# A nanobody against a phage SprT-like protein

How can one binding surface satisfy exposed hydrophobic side chains, open stretches of backbone and a scattering of acidic groups all at once? That is the problem posed by this site on a SprT-like protein from an uncultured Caudovirales phage. The binder is a 114-residue nanobody. Every structure and outcome here reflects how a predictive model sees the interface, and none comes from an experiment.

Target sequence: MEVPTQASPPRDRQRQSSPFMKIPTQFQLAGSTWTVTQIQDYNLLGSCNRDTRQILLKKNVMQEVKEQTFYHELVHAIYYMLGRDEHDEKEVDVIATFLHHFLQTAKY

Starting nanobody: QVQLVETGGGLVQPGGSLRLSCTASNFTIDNKILSWYRQAPGKQRELVAVIAHSGGDTNYTDSVRGRFTISRDNTKNMVYLQMNSLKPEDTAVYYCNVWNSASWGQGTQVTVSS

In silico complex, binder last:
Amino acid sequence: MEVPTQASPPRDRQRQSSPFMKIPTQFQLAGSTWTVTQIQDYNLLGSCNRDTRQILLKKNVMQEVKEQTFYHELVHAIYYMLGRDEHDEKEVDVIATFLHHFLQTAKY
Amino acid sequence: QVQLVETGGGLVQPGGSLRLSCTASNFTIDNKILSWYRQAPGKQRELVAVIAHSGGDTNYTDSVRGRFTISRDNTKNMVYLQMNSLKPEDTAVYYCNVWNSASWGQGTQVTVSS
């Protein structure tokens, strides 16, 4: 059982794992604006729409799952901006995982 | 590429139980978010259950909470869905999935009927 646990603020607990990261509401890729909307009771964990430049996320899931899903959809968005419409889901998954881990562990 | 094969569906009476299995090939499920979806005729595919990549944290859609249990066995590279107290509205094709992948298996049919 590995809740980063819960209703309590996780920051003060002995966080042996990564800190939670903020999920944006919008961002830019190559001058194009993308939006991120969290939807209560969404039927999927997430989705990425090239035409509307929207990422949708299921709001009512564990933060850990929501964060990983966001990076998965962000990689899809990047591929769309590169002009690719066919995406290898295994590659997307690996890139998203490495990106997420890099961002969680990078020091400034 | 990613291959997930669902099994264990069947016809069952209301109140019955089934255990669905999903076998992954060409990748390991270690450290992956795993999920079950279902799709009834004429409806959108919907998330049923999700299990986090670490620690075994789970979440369920409200209509199955307390009746269904998602689990994983990393050593066998398998994902399970234990379905208890089945109702006619649980009738659907069930799919397992990794990270909301756009690639889906054939699914396994669950039919709850008297």

Residues are numbered sequentially along each chain, without an antibody numbering scheme. Edits are always in the nanobody, and each mutant is compared with the parent sequence, the best design up to that point.

In the starting model, framework residues Tyr37, Arg45 and Leu47 lie along the target's Asn43–Leu45 loop. Of the three binding loops, CDR2 covers target Asn60 to Val65, CDR1 reaches target Gln68, Lys90 and Asp93, and CDR3 lies against target His72, Glu73 and Glu89.

## CDR2 and the surrounding loops

Ala52Pro + Asn59Gln ranks far worse. Residue 52 moves from target Glu64 to Met62. The longer Gln59 keeps the hydrogen bond to the target's Asn60 backbone and adds one to that of Met62, but the binder's Val50 loses its packing on target Leu45 and Met62. The extra polar contact may not repay that hydrophobic loss.

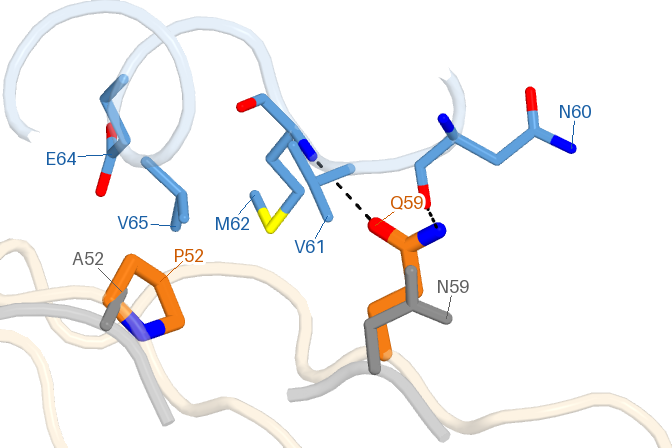
Asn59Gln and Ala52Pro near target Asn60, Val61, Met62 and Glu64, with old side chains in gray, new ones in orange and target residues in blue. Each close-up shows one of several predicted models, with close polar atoms joined by dashes; only those that persist from model to model count as bonds in the text.

Ser54Gly + Thr58Ser + Asn59Pro is strongly disfavored by the calculation, which finds no reliable binding mode. In the parent, Ser54 hydrogen-bonds to target Glu64 and Asn59 to the target's Asn60 backbone, while Thr58 only grazes target Met62. Neither glycine nor proline can supply those side-chain bonds, and both may alter the loop's shape.

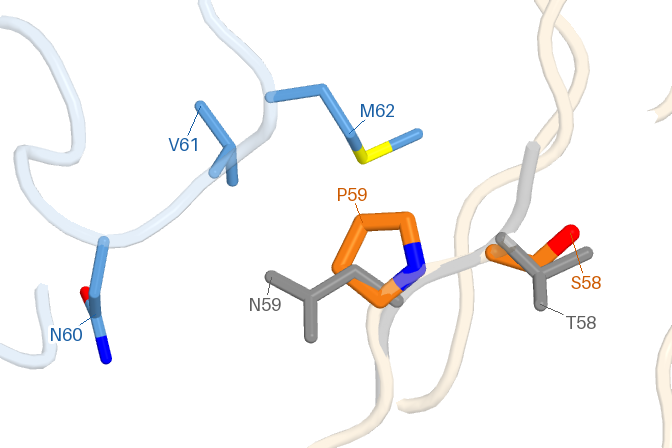
Asn59Pro and Thr58Ser, laid onto the parent's pose, beside target Asn60, Val61 and Met62.

Lys32Asn + His53Arg + Asn100Ser is predicted to weaken binding greatly. The salt bridge from Lys32 to target Asp93 disappears, and residue 53 leaves target Glu64 for Gln68 and Thr97. Ser100 still bonds to target Glu73 but lacks asparagine's contacts with Leu45 and the Gly46 backbone. With all three loops changed, no single loss can be blamed.

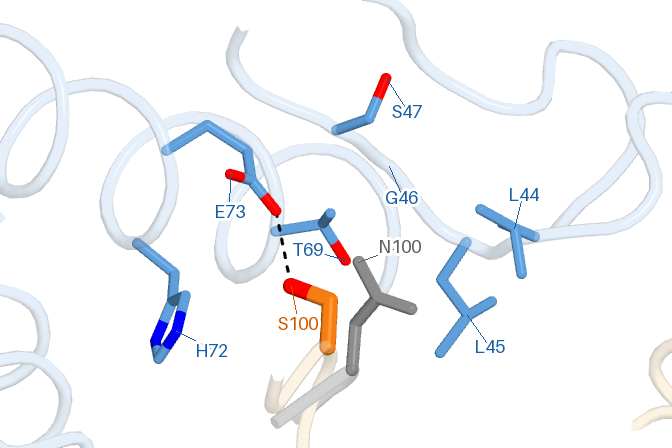
Asn100Ser among target Leu45, Gly46, His72 and Glu73.

With Ile33Val + Ser54Lys, predicted affinity decreases sharply and the docking becomes uncertain. Valine shortens a side chain that packs on target Val65 and Gln68. Lysine might in principle pair with target Glu64, serine's partner, but the model gives no dependable evidence that it does.

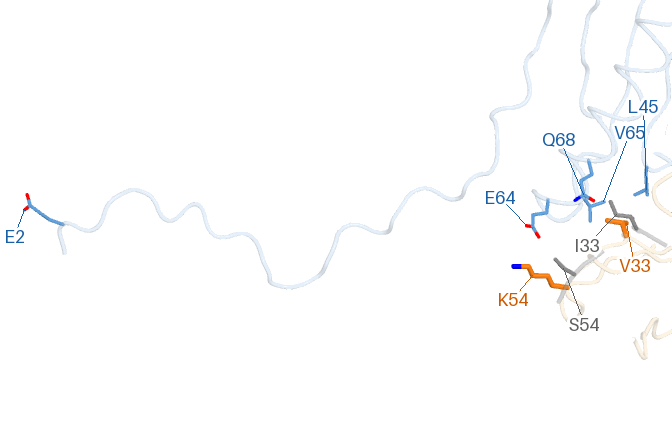
Ile33Val and Ser54Lys near target Glu64, Val65 and Gln68.

Lys32Arg + Asp57Gly + Ser101Ala is computed to be highly unfavorable, with no trustworthy pose. Arginine preserves the charge facing target Asp93, and glycine removes an acid uncomfortably close to target Glu64. However, Asp57 also packs on target Met62, and Ser101 on target Glu89, so trimming them may cost useful contact.

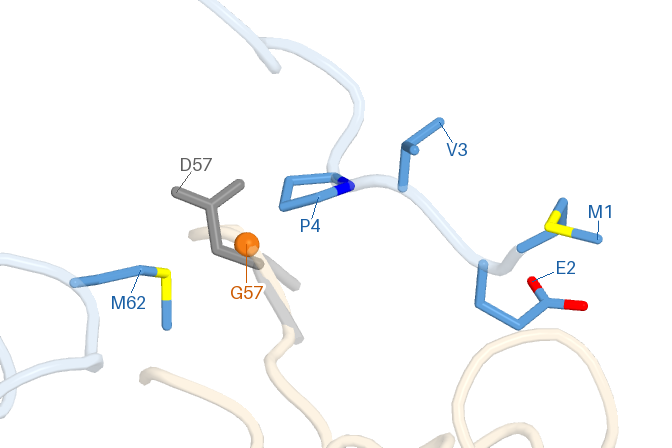
Asp57Gly with target Met62 and the target's N-terminal residues Met1 to Pro4.

## Around target Asp93 and Val65

Lys32Asn + Trp99Asn ranks worse. Tryptophan packs on target Gln68 and Asp93. Asn99 gives up the Gln68 contact, keeps the backbone hydrogen bond to target His72 and gains a hydrogen bond to Asp93. Meanwhile Asn32 scarcely reaches Asp93, and a neutral bond may be a poor substitute for the lost salt bridge.

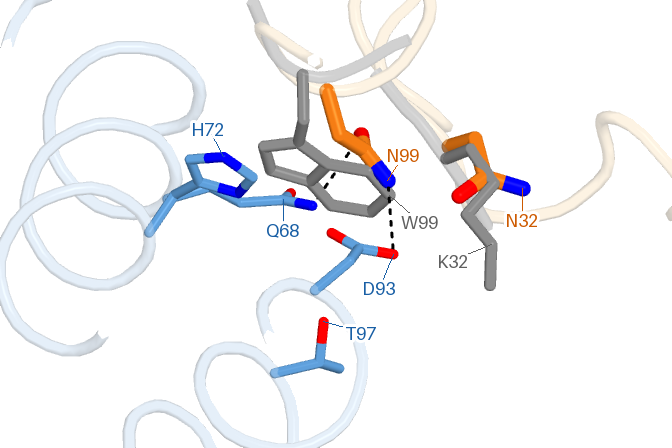
Trp99Asn and Lys32Asn beside target Gln68, His72 and Asp93.

Ile33Val + Val50Ile + Ser101Asn ranks far below the parent, and the model cannot place it with confidence. Ile33 and Val50 both rest on target Val65, so shrinking one and enlarging the other may upset a close fit. The accompanying change beside target Glu89 could equally be responsible.

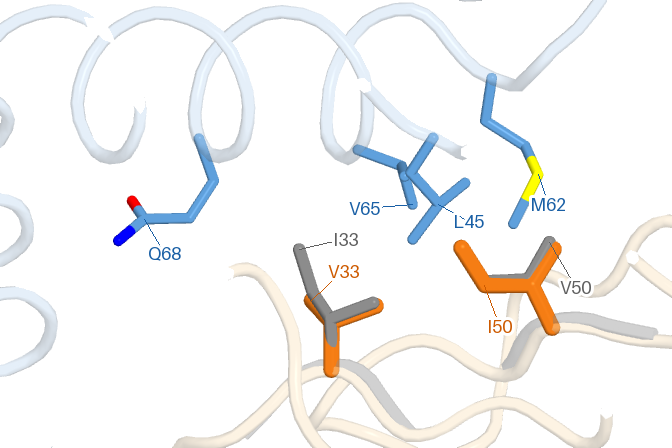
Val50Ile and Ile33Val, laid onto the parent's pose, against target Leu45, Met62, Val65 and Gln68.

Asn26Gln + Ser54Asn + Trp99Ser is favored by the calculation and becomes the parent sequence. Residue 26 loses its backbone hydrogen bond to target Lys90, and Asn54 only brushes target Glu64. Ser99 keeps the backbone bond to target His72 and adds a hydrogen bond to Asp93, much as Asn99 did, but this time Lys32 remains. A small hydroxyl may suit this acidic spot, although the contacts alone do not explain the gain.

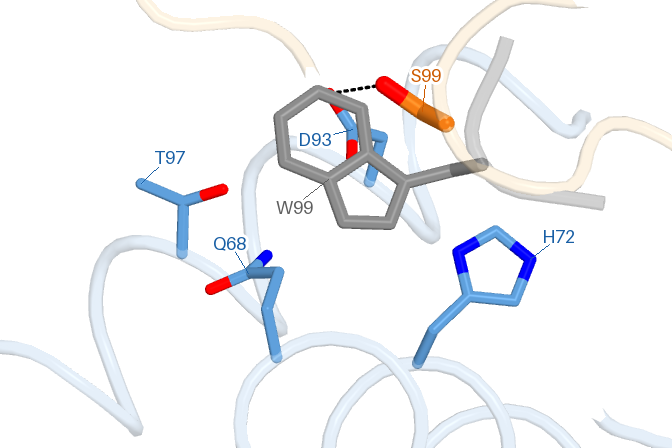
Trp99Ser near target Gln68, His72 and Asp93.

## CDR3 against target His72 and Glu73

Ala52Met + Ser99His + Asn100Glu is predicted to weaken binding severely, leaving no credible pose. It adds bulk at Ala52, against target Glu64, and at Ser99, against target Asp93. It also puts a carboxylate where Asn100 hydrogen-bonds to target Glu73, which invites repulsion.

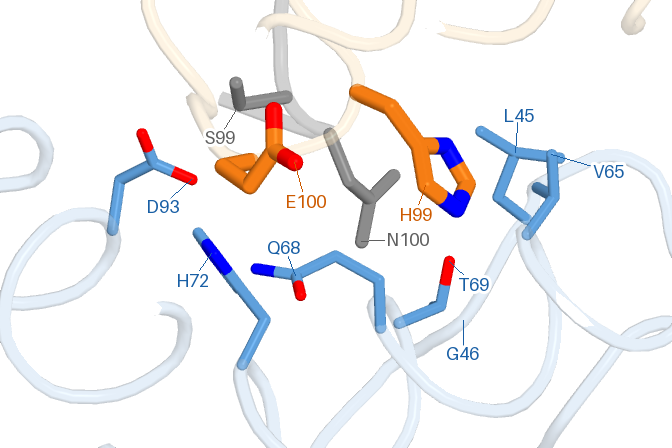
Ser99His and Asn100Glu, laid onto the parent's pose, near target Leu45, His72 and Asp93.

For Ser99Asn + Asn100Phe, predicted affinity falls steeply and the complex is poorly defined. Asn99 was accommodated in an earlier mutant, so suspicion leans toward phenylalanine, whose ring cannot replace the hydrogen bonds to target Glu73 and the Gly46 backbone.

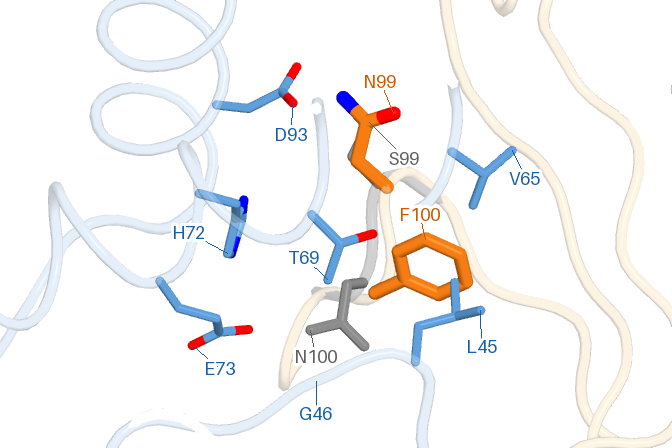
Asn100Phe and Ser99Asn, laid onto the parent's pose, near target Gly46, His72, Glu73 and Asp93.

Asn100Arg + Ser101Pro is heavily disfavored and yields no reliable pose. Arginine complements the charge of target Glu73 but may be too long for the space. Proline, replacing the serine on target Glu89, also restricts the CDR3 backbone.

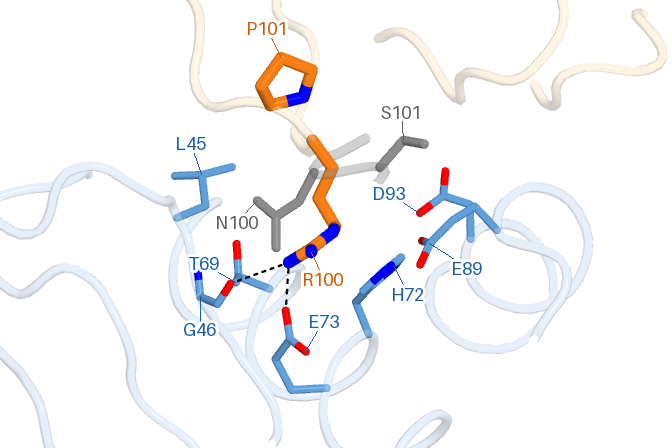
Asn100Arg and Ser101Pro near target Leu45, His72, Glu73 and Glu89.

Asn54Asp + Asn100Tyr ranks much worse, again without a settled binding mode. Aspartate brings another negative charge toward target Glu64. Tyrosine can hydrogen-bond, but its ring may crowd the place that asparagine occupies between target Leu45 and Glu73.

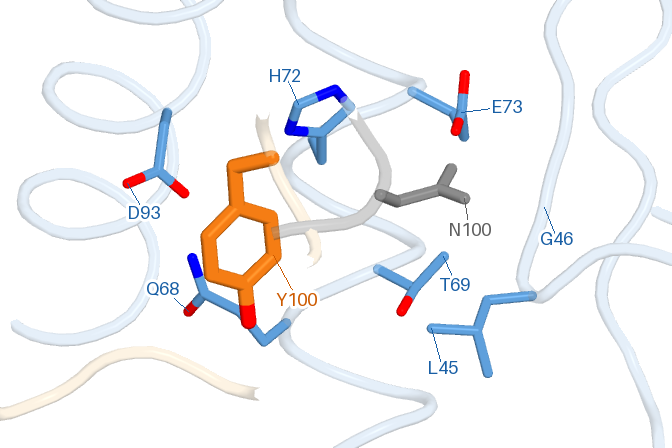
Asn100Tyr, laid onto the parent's pose, among target Leu45, Gly46, His72 and Glu73.

## The flanks near target Glu89 and Glu64

Ser101Lys + Ala102Leu is computed to be very unfavorable. Both new side chains pack on target Glu89, as the old ones do, and lysine forms no salt bridge with it. Elsewhere, Asn100 loses its bond to the target's Gly46 backbone, and the binder's Asp62 approaches the like-charged target Asp41. The added bulk seems to disturb the fit without finding new partners.

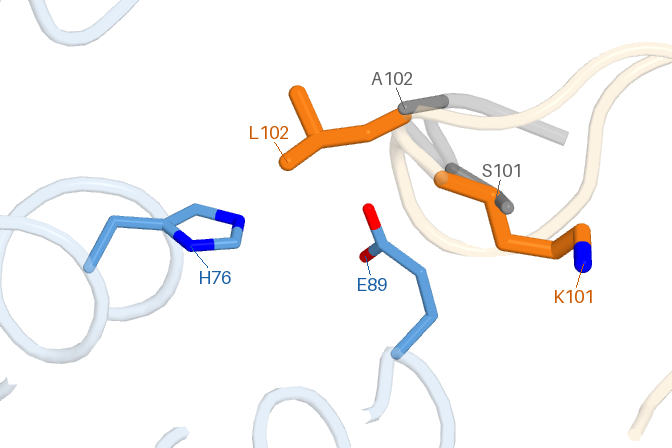
Ser101Lys and Ala102Leu beside target His76 and Glu89.

Ile33Trp + Ser103Glu lowers predicted affinity markedly, and no convincing pose emerges. Tryptophan may overfill isoleucine's seat on target Val65 and Gln68. Glutamate introduces a negative charge where serine lightly touches target Glu89.

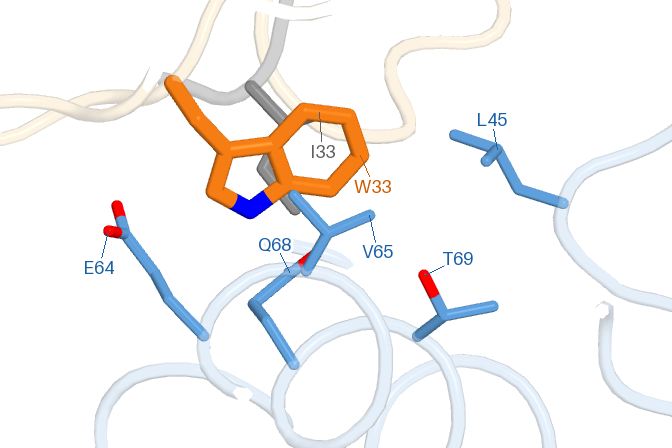
Ile33Trp near target Leu45, Val65 and Gln68.

His53Arg + Asn54Ser + Ser99Trp ranks far worse. Arg53 trades packing on target Glu64 for a backbone hydrogen bond, and Ser54 bonds to the same glutamate. The pose shifts, however: Trp99 lies on target Glu89, Lys90 and Asp93 without the bond to His72, and Lys32 loses its salt bridge. Two of these edits restore starting residues, so Arg53 may contribute to the displacement.

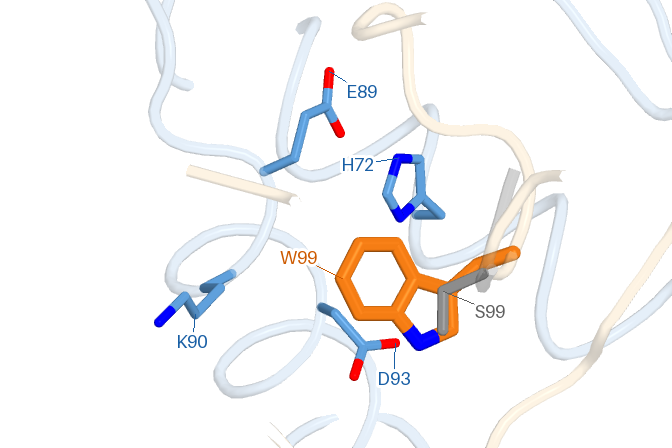
Ser99Trp with target His72, Glu89, Lys90 and Asp93.

## Between target Leu45 and the His72 helix

Asn54Ser + Asp57Gln + Asn100Met is strongly disfavored. Ser54 regains hydrogen bonding to target Glu64, and Gln57 removes the nearby like charge while still packing on target Met62. Met100 packs on target Leu45, Gln68, Thr69 and His72 but makes no hydrogen bond. Wider packing may not compensate for leaving polar groups there without a partner.

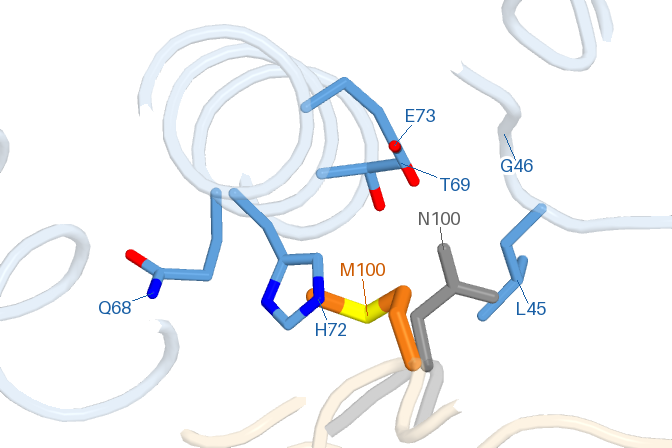
Asn100Met among target Leu45, Gln68, Thr69, His72 and Glu73.

Ala52Val + Ser99Ala is predicted to weaken binding substantially, with no dependable pose. Valine adds a branched side chain against target Glu64, and alanine lacks the hydroxyl available to bond with target Asp93. Either small change could account for the result.

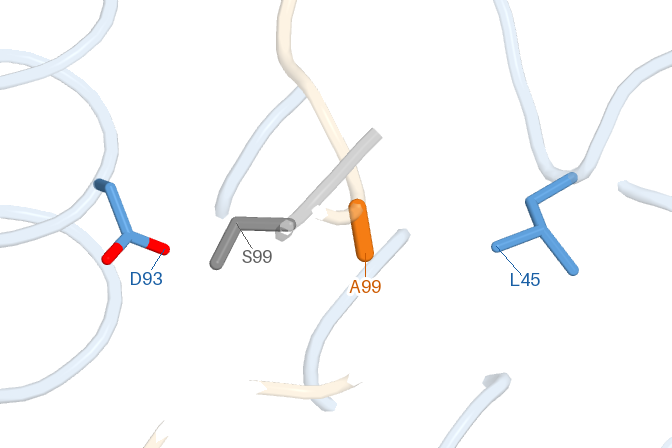
Ser99Ala, laid onto the parent's pose, with target Leu45 and Asp93.

With Asn100Gln + Ala102Arg, predicted affinity increases, and this mutant becomes the parent sequence. Gln100 gives up the bonds to target Gly46 and Glu73 but packs on Leu45, Thr69 and His72, bonding to Thr69 and, through its backbone, to His72. It thus combines a reach like methionine's with a polar tip. Where Ala102 only packs on target Glu89, arginine also lies on His76 and hydrogen-bonds to Tyr80 and the Cys48 backbone, while its own backbone bonds to Glu89. Both edits plausibly help, but neither is tested alone.

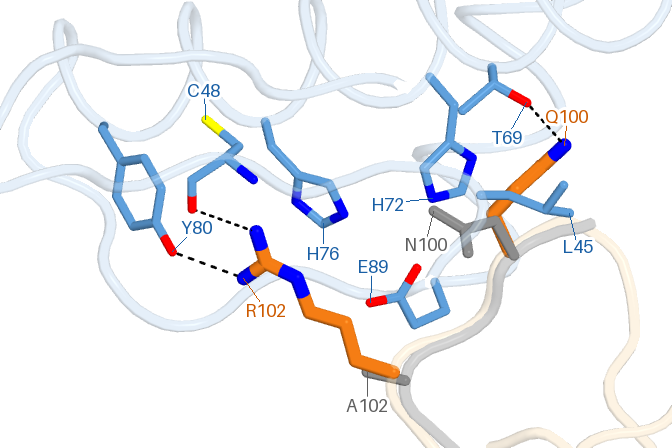
Asn100Gln and Ala102Arg with target Leu45, Cys48, Thr69, His72, His76, Tyr80 and Glu89.

## The whole interface

The best design carries Asn26Gln + Ser54Asn + Trp99Ser + Asn100Gln + Ala102Arg. It ranks far better than the starting nanobody, and its interface is predicted with confidence.

Final nanobody: QVQLVETGGGLVQPGGSLRLSCTASQFTIDNKILSWYRQAPGKQRELVAVIAHNGGDTNYTDSVRGRFTISRDNTKNMVYLQMNSLKPEDTAVYYCNVSQSRSWGQGTQVTVSS

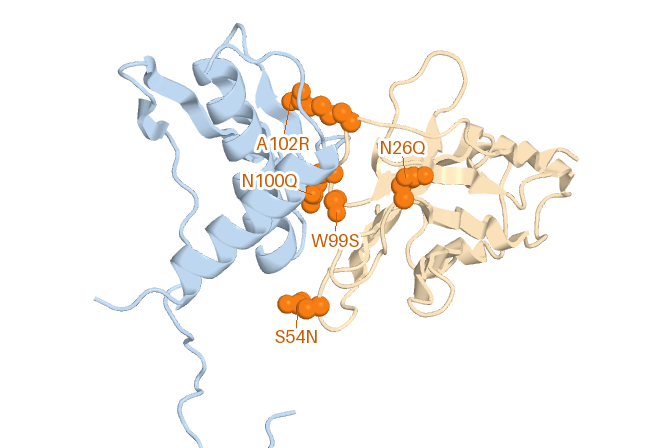
The final complex, with the target in pale blue, the nanobody in pale orange and the side chains that differ from the start as orange spheres.

Because every mutant combines edits, the preferences at individual positions are inferences. The predictions favor medium-sized hydrophobic side chains over target Leu45, Met62 and Val65, supplied by the binder's Ile33, Leu47 and Val50. They retain a small Ala52, with His53, against target Glu64, and Asn59 on the target's Asn60 backbone. The framework contacts from Tyr37, Arg45 and Leu47 persist but are never varied.

On the polar side, the predictions favor Lys32 and a small hydrogen-bonding Ser99 facing target Asp93. Position 100 does best with a neutral amide, 101 with a small serine, and 102 with a long hydrogen-bond donor that reaches target Cys48 and Tyr80.

They disfavor designs with proline or glycine substitutions in the contacting loops, added bulk at positions 33 and 52, or an aromatic, charged or nonpolar side chain at 100. The same holds for new acids near target Glu64, Glu73 and Glu89. Positive charge alone is not enough on this acidic surface: the favored basic residues are those placed to reach a specific partner.